Our target is a peptidoglycan binding-like domain from a Streptomyces bacterium, a member of a family best known for gripping bacterial cell walls. Our binder is a nanobody, a single antibody domain that usually meets its target with three loops, CDR1, CDR2 and CDR3. Numbers simply count along each chain, not by an antibody scheme.

The target: MPADPDGPGTLREGGTGPDVAELQQRLLRVPDVYRDGSTGGHYDSTLKAAVARFQLWYGISGDETGVYGDDTRRALESRTTLDDG
The starting binder: QVQLQESGGGLVQAGGSLRLSCAASGIITSEDVVAWYRQTPGKQRERIAIIYIGGRISYVDSVKGRFTISRDDAKNTMYLQMNSLIPEDTAVYYCNLIRITETSLDDFWGRGTQVTVSS

Structure prediction before any mutation:
């Protein structure tokens, strides 16, 4: 499935910023996919593996494996709530 | 680093069965995800069966009830049992292994095996 290069909110390896940090914070709340992972806002190979693990554990098929697209975001946000808001 | 080799493809009459095997060159662990894809000329490759982390199995609707994916980690082999074959199942079938570690995602593919279902 080709990635949408202009899709808002798509995050992938090499990305940085507060949206990546939010992804990291949410993944820490999911059991056993991002244990003790960084929240520094860098989408490194460790974060890529964690996103893939989340996708493959919960059967998310609409995004490229290891890429945080719309389907993965919807699934993760439905399972997590950030307390700093 | 992991090489995958499919076998068991060939020509079969409609209504028949085939069992595809996919041998891995190294040890398969419970953290590896295994899947089968197929591709017909001019179409995108389609994932038809997968064993997710934790053992949950999923199939696309077109093969559900007819195909069964399995794995034998002691033999480093995964399988696709294909029953009640129809001509629309004609395709090149690929096995796929996804290895996820704490720090990496590695994706391995076989070379494919042709399955041809005659009417």
């Amino acid at each position: 499935m080709p990635a949408d290069p202009d899709g808002p909110g798509t995050l992938r390896e090499g990305g940085t910023g507060p949206d990546v940090a939010e992804l990291q914070q949410r993944l820490l709340r999911v059991p056993d996919v991002y244990r003790d992972g960084s929240t520094g806002g860098h989408y490194d190979s460790t974060l890529k593996a964690a996103v893939a693990r989340f996708q493959l554990w919960y059967g998310i098929s609409g995004d490229e494996t290891g890429v945080y697209g719309d389907d993965t975001r919807r699934a993760l946000e439905s399972r997590t709530t950030l307390d700093d808001g | 680093q992991v090489q995958l080799q499919e076998s068991g493809g060939g020509l079969v009459q409609a209504g028949g069965s085939l069992r595809l095997s996919c041998a891995a060159s190294g040890i398969i662990t419970s953290e590896d995800v295994v899947a089968w894809y197929r591709q017909t000329p001019g179409k995108q490759r389609e994932r038809i069966a997968i064993i997710y982390i934790g053992g949950r199995i999923s199939y696309v609707d077109s093969v559900k009830g007819r195909f069964t994916i399995s794995r034998d980690d002691a033999k480093n082999t995964m399988y696709l049992q294909m029953n009640s074959l129809i001509p629309e199942d004609t395709a090149v079938y690929y096995c796929n292994l996804i290895r996820i570690t704490e720090t990496s995602l590695d994706d391995f593919w076989g070379r494919g095996t042709q399955v041809t279902v005659s009417s």

The site to watch on the target combines helix and loop. The helical part runs from Ser45 to Tyr58, with small alanines, the positively charged Lys48 and Arg53, and the greasy Leu56 and Trp57. Around it lie loops, one holding Asp32 to Arg35 and another running from Gly59 to Gly66. Structures and outcomes alike are computed, not measured, and may be mistaken.

Would ordering Arg56→Tyr in CDR2 with Thr103→Leu in CDR3 give us a better binder than the one we start with? We have no trustworthy model of how the starting binder sits, so we can't say what either old residue touches. No, the prediction is a worse binder, and the starting design stays as the parent, our best so far. The variant has no reliable pose either. Perhaps losing arginine's charge or threonine's hydroxyl hurts, but the contacts can't tell us.

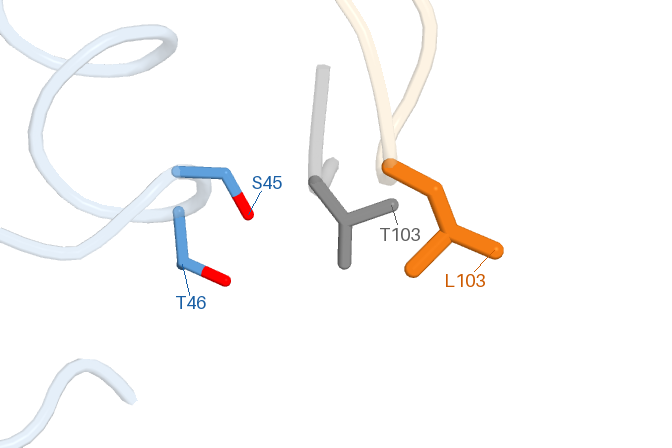
Close-up of Thr103→Leu near the target's Ser45 and Thr46, with the old side chain gray, the new one orange and the target's residues blue. In every panel, a dashed line is a polar contact in that particular model; some don't hold up in repeat predictions, and the text doesn't count them.

Would Ser104→Glu, in CDR3, cost the binder some of its binding? The old serine's contacts are again unknown. No, binding is predicted to hold about level, so the parent stays. Glutamate is larger and negatively charged, yet this spot seems to tolerate it; without a dependable pose, we can't see why.

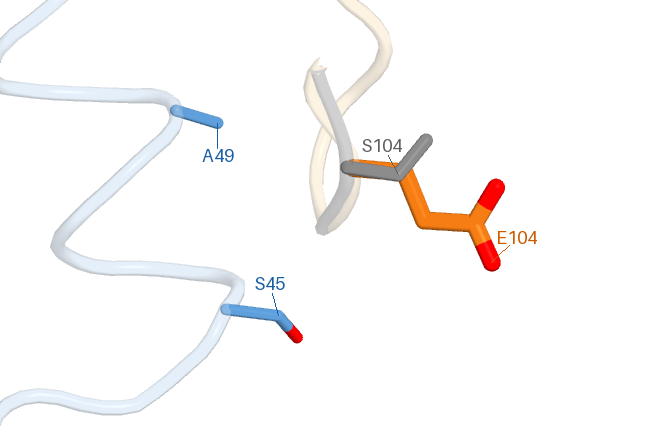
Close-up of Ser104→Glu near the target's Ser45 and Ala49.

Would a variant with Tyr52→Phe and Gly54→Phe, both in CDR2, be a stronger or a weaker candidate? Neither old residue has a contact we can trust. Weaker, by the prediction, and we keep the parent. There is still no clear pose. Gly54 is the smallest residue there is, so the bulk of a phenylalanine may be hard to house, but the pair is tested together and the blame can't be divided.

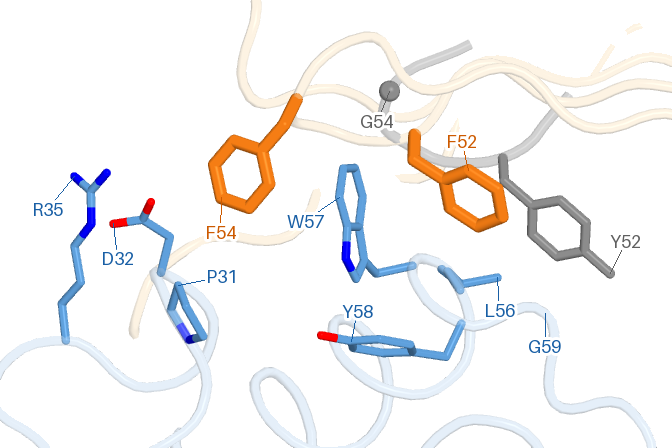
Close-up of Tyr52→Phe and Gly54→Phe near the target's Asp32, Arg35, Leu56, Trp57 and Gly59.

True or false: relative to the parent, Thr101→Tyr in CDR3 would favor binding. What Thr101 touches is still hidden from us. False; the model expects it to disfavor binding, and the parent stands. This change is made alone, so the loss belongs to it. Tyrosine is much larger than threonine, and size is a fair suspect, though no contacts confirm it.

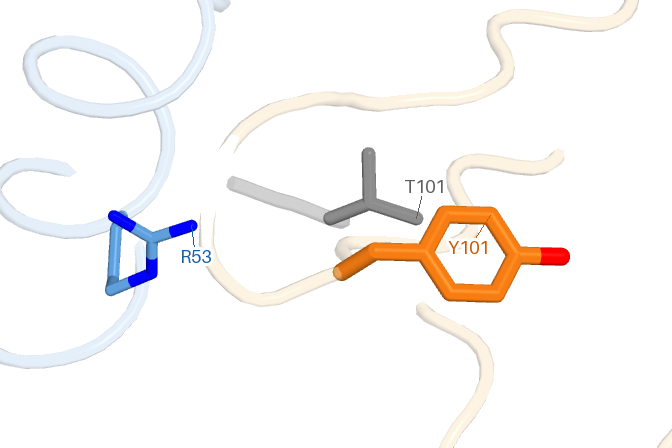
Close-up of Thr101→Tyr near the target's Arg53.

Quick question: do Arg56→Gly in CDR2 and Thr101→Val in CDR3 together make the binder bind better? The old contacts remain unresolved. No, it is predicted to bind worse, and the parent is unchanged. Glycine strips away arginine's whole charged side chain, while valine keeps threonine's shape but drops its hydroxyl. Either could matter; this step can't separate them.

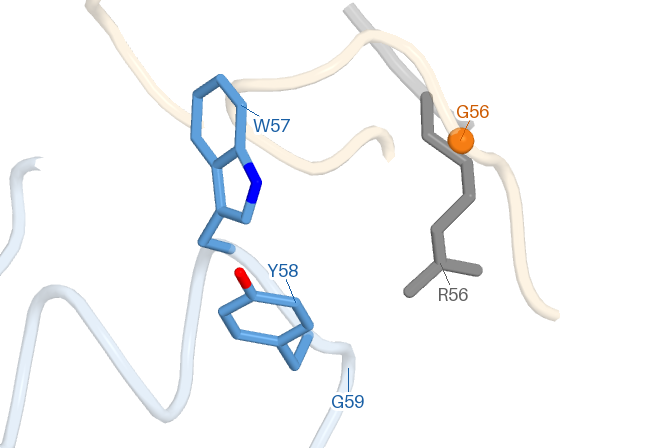
Close-up of Arg56→Gly near the target's Trp57, Tyr58 and Gly59.

Suppose we order Val33→Thr in CDR1 with Ile98→Tyr in CDR3: do we get a better binder than we have? Both old residues are greasy, but we can't yet see what they meet. No, a worse one is predicted, and we carry neither change forward. Both replacements bring in a polar hydroxyl, which may suit a greasy setting poorly. That is a guess from chemistry, not from a pose.

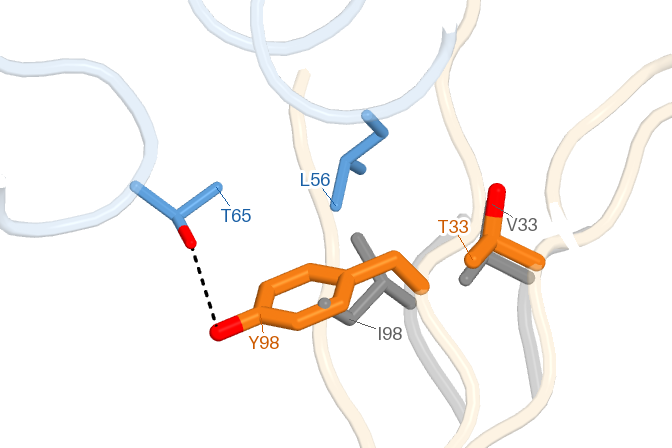
Close-up of Val33→Thr and Ile98→Tyr near the target's Leu56 and Thr65.

Would Arg56→His in CDR2 plus Ile100→Phe in CDR3 cost us binding? Here too, the parent's contacts are unknown. Yes, some binding is lost, according to the prediction, and the parent remains. Histidine is shorter than arginine and usually less charged, while phenylalanine is bulkier than isoleucine. Either may be at fault.

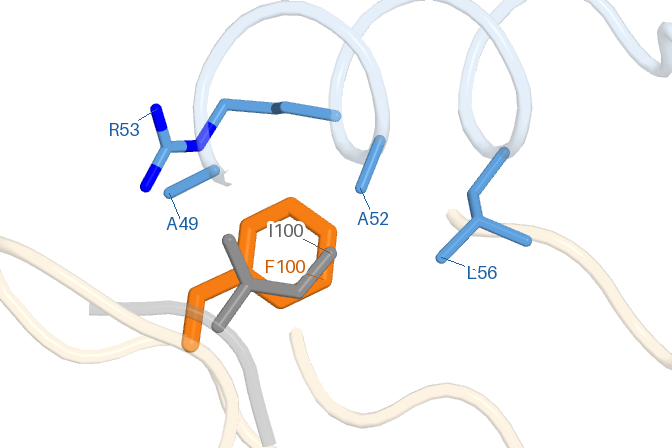
Close-up of Ile100→Phe near the target's Ala49, Ala52, Arg53 and Leu56.

Is a variant with Val33→Ala in CDR1 and Asp107→Glu in CDR3 a stronger or a weaker candidate? We still can't read what the parent's valine and aspartate do. Stronger, it is predicted, and this variant becomes the parent. Now a pose emerges: Ala33 rests against the target's Leu56, while Glu107 has no lasting contact. A small, greasy alanine plausibly suits a spot beside leucine, though the two changes aren't tested apart.

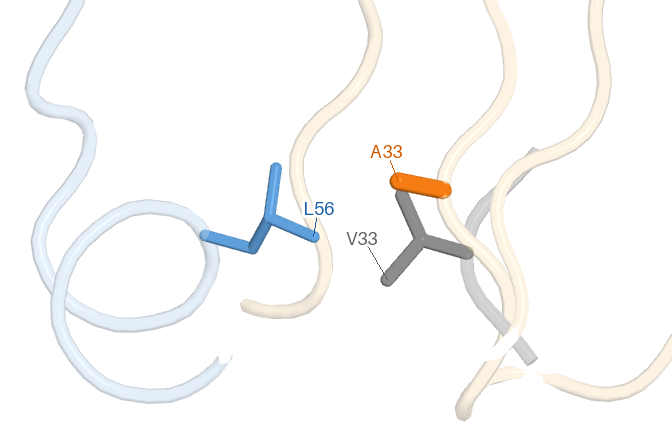
Close-up of Val33→Ala near the target's Leu56.

Would Tyr52→Trp in CDR2 with Leu105→Gly in CDR3 favor binding, relative to this new parent: true or false? Tyr52 lies against Leu56 and Gly59, and Leu105 against Ala52 and Thr65. False; the prediction is a far worse binder, and the parent holds. The pose is no longer reliable. Glycine has no side chain to replace leucine's packing, and tryptophan may be too large, but we can't apportion the loss.

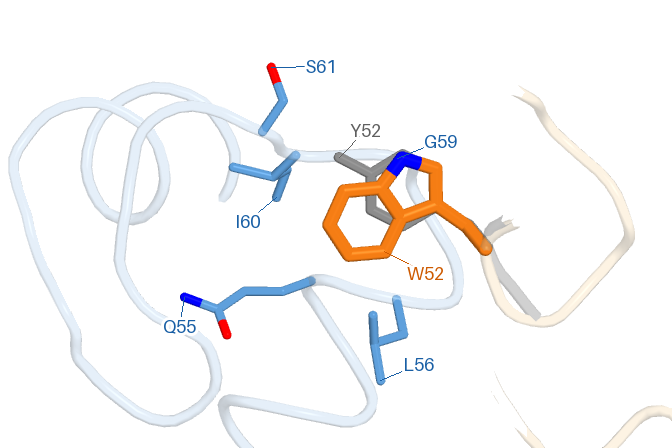
Close-up of Tyr52→Trp, the variant laid onto the earlier design's pose, near the target's Gln55, Leu56, Gly59, Ile60 and Ser61.

Quickly, then: do Thr103→Asp and Leu105→Tyr, both in CDR3, improve binding? Thr103 makes a hydrogen bond to Ser45 through its backbone, and Leu105 covers Ala52 and Thr65. No, binding is predicted to be far worse, and we stay put. The confident pose is lost again. A new negative charge and a larger, more polar side chain both disturb this stretch, and either might be responsible.

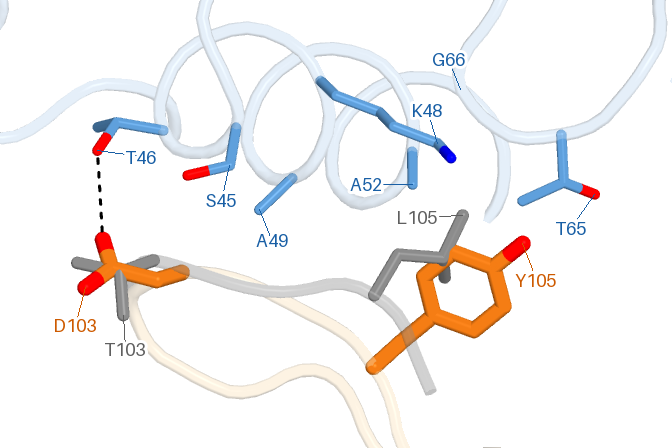
Close-up of Thr103→Asp and Leu105→Tyr near the target's Ser45, Lys48, Ala49, Ala52 and Thr65.

If we order Ile100→Val and Glu102→Trp, both in CDR3, is the result better than what we have? Ile100 nestles against Ala49, Ala52, Arg53 and Leu56, while Glu102 forms a salt bridge with Arg35. Yes, a better binder is predicted, and both changes enter the parent. Val100 gives up Leu56 but gains a backbone hydrogen bond to Arg53. Trp102 spreads over Asp32, Val33, Arg35 and Arg53; its broad aromatic surface may repay the lost salt bridge, though the credit is shared.

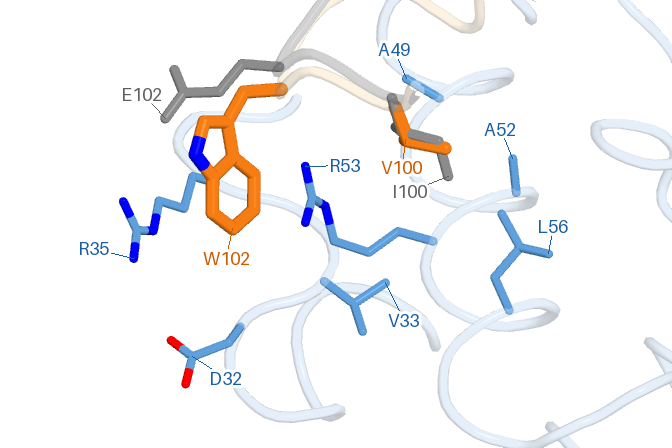
Close-up of Ile100→Val and Glu102→Trp near the target's Asp32, Val33, Arg35, Ala49, Arg53 and Leu56.

Would Ile53→Pro in CDR2 with Trp102→Leu in CDR3 cost some binding? Ile53 shares a backbone-to-backbone hydrogen bond with Leu56 and packs against Leu56 and Trp57; Trp102 has the broad contact just described. It would, by the prediction, so the parent stays. Pro53 keeps its packing but loses the hydrogen bond, as expected of a residue with no backbone N–H to offer. Leu102 only grazes Thr46, Ala49 and Arg53. Both losses are plausible causes.

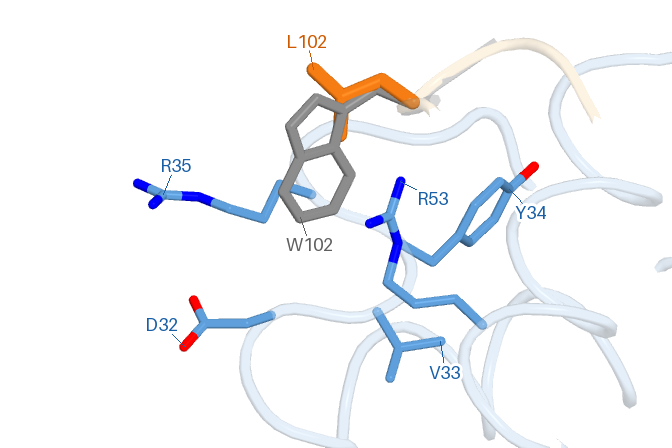
Close-up of Trp102→Leu near the target's Asp32, Val33, Tyr34, Arg35 and Arg53.

Stronger or weaker: a variant with Val100→Ile and Trp102→Ser in CDR3? Val100 packs on Ala49, Ala52 and Arg53 and bonds to Arg53 through its backbone, while Trp102 covers Asp32, Val33, Arg35 and Arg53. Weaker, the model suggests, and the parent survives. Ile100 keeps all that valine had and regains Leu56, but Ser102 makes only faint contacts. Serine's small size is the likelier problem, though Leu105 also lets go of Lys48.

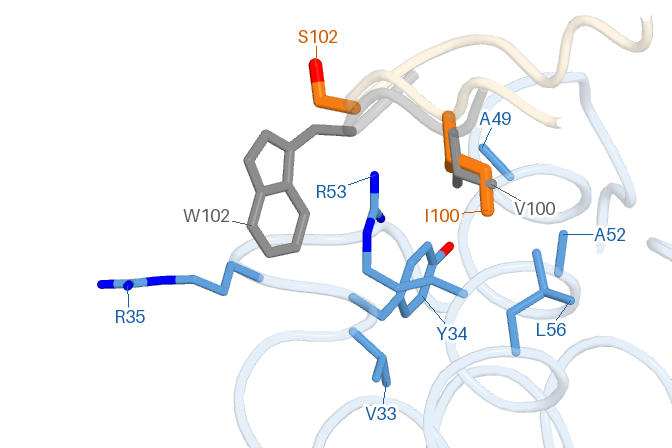
Close-up of Val100→Ile and Trp102→Ser near the target's Val33, Arg35, Ala49, Ala52, Arg53 and Leu56.

True or false: Arg56→Gly in CDR2 and Leu105→Phe in CDR3 would favor binding over the parent. Arg56 just brushes Gly59, and Leu105 packs on Lys48, Ala52 and Thr65. False; they are predicted to disfavor it, and neither is kept. Phe105 holds leucine's contacts and adds Gly66, yet Gly56 touches nothing steadily and Val100 loses Ala49. Perhaps phenylalanine's bulk unsettles its neighbors; more contact at one position clearly isn't enough.

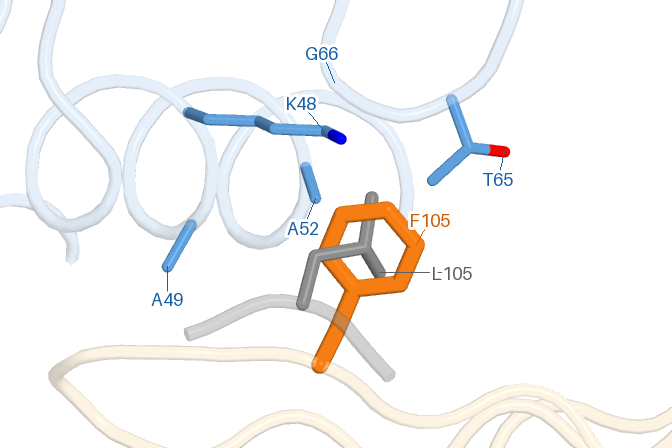
Close-up of Leu105→Phe near the target's Lys48, Ala49, Ala52, Thr65 and Gly66.

Do Trp102→Glu and Glu107→Ser, both in CDR3, help the binder bind? Trp102 still lies over Asp32, Val33, Arg35 and Arg53, and Glu107 has no steady contact. No, it binds worse in the prediction, and the parent remains. Arg56 gains a hydrogen bond to Gly59's backbone, but Glu102 merely skims Arg35, Thr46, Ala49 and Arg53. The likely cost is tryptophan's lost surface, which glutamate's charge doesn't seem to replace.

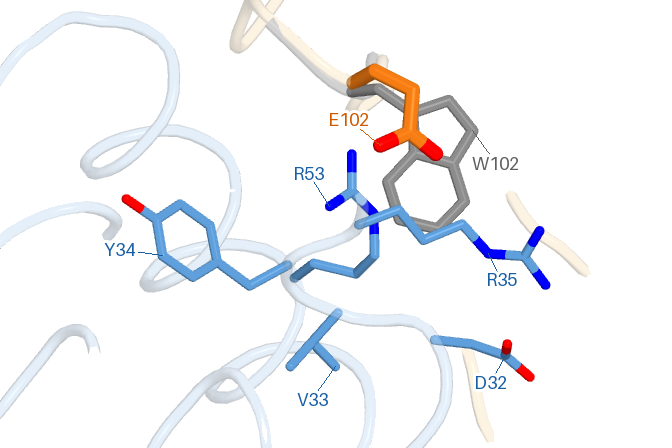
Close-up of Trp102→Glu near the target's Asp32, Val33, Tyr34, Arg35 and Arg53.

Would ordering Tyr52→Phe alone, in CDR2, give us a better binder? Tyr52 packs on Leu56 and Gly59. Yes, a better one is predicted, and Phe52 joins the parent. It keeps both contacts and adds Ile60 and Ser61, while Arg47 gains hydrogen bonds to Ser61's backbone and to Thr65. Dropping the hydroxyl makes the ring greasier, which plausibly suits Leu56 and Ile60. The same change lost earlier beside Gly54→Phe, which casts suspicion on that partner, although the parent was different then.

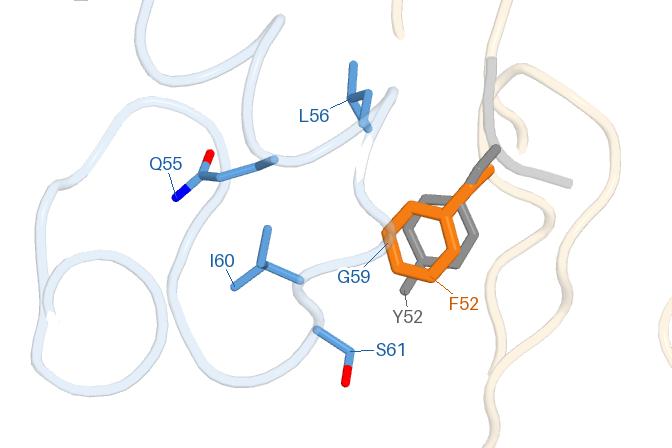
Close-up of Tyr52→Phe near the target's Gln55, Leu56, Gly59, Ile60 and Ser61.

Would Ile98→Met and Ser104→Glu, both in CDR3, cost the binder some of its binding? Ile98 packs on Leu56, and Ser104 has only slight contact with Ser45 and Ala49. No; the model predicts a gain, and both changes are carried forward. Met98 keeps Leu56 and adds Thr65, perhaps because its side chain is longer and more flexible. Glu104 touches no more than serine did, and that change made little difference alone in an earlier parent, so methionine is the likelier helper, not a proven one. Leu105 loses Lys48 here too, so that contact seems dispensable.

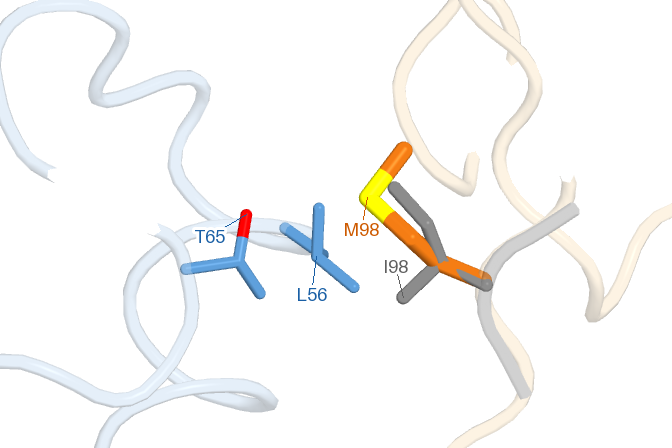
Close-up of Ile98→Met near the target's Leu56 and Thr65.

That last variant is the best design overall, predicted to be far better than the start, with a confident modelled interface.

The final binder: QVQLQESGGGLVQAGGSLRLSCAASGIITSEDAVAWYRQTPGKQRERIAIIFIGGRISYVDSVKGRFTISRDDAKNTMYLQMNSLIPEDTAVYYCNLMRVTWTELDEFWGRGTQVTVSS

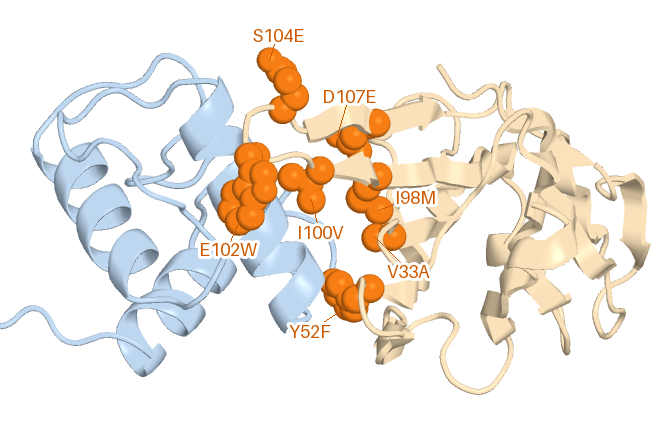
The whole complex, target pale blue and binder pale orange, with the side chains that differ from the start as orange spheres.

So what does this target want? The predictions favor a greasy cluster around its Leu56: a small alanine at 33, phenylalanine at 52, isoleucine at 53 and methionine at 98. Of these, only phenylalanine's benefit is shown by a change made alone. At 102 they favor tryptophan, broad enough to cover Asp32 to Arg35 and Arg53; leucine, serine and glutamate all do worse there, though always with a partner change. At 100 a mid-sized aliphatic residue fits, with valine against isoleucine unsettled. At 105, keep leucine: glycine, tyrosine and phenylalanine all appear in losing pairs.

Keep the arginines too. Arg47 and Arg56 reach the loop from Gly59 to Thr65, and every replacement tried at 56 sits in a losing pair. Thr101 and Thr103 hold Arg53 and Ser45 through their backbones, so be wary of changing them; tyrosine at 101 loses even on its own. Avoid bulk at Gly54 and proline at 53, with the caution that neither is tested alone. Position 104 looks forgiving, and 107 makes no steady contact, so neither seems a promising place to seek large gains.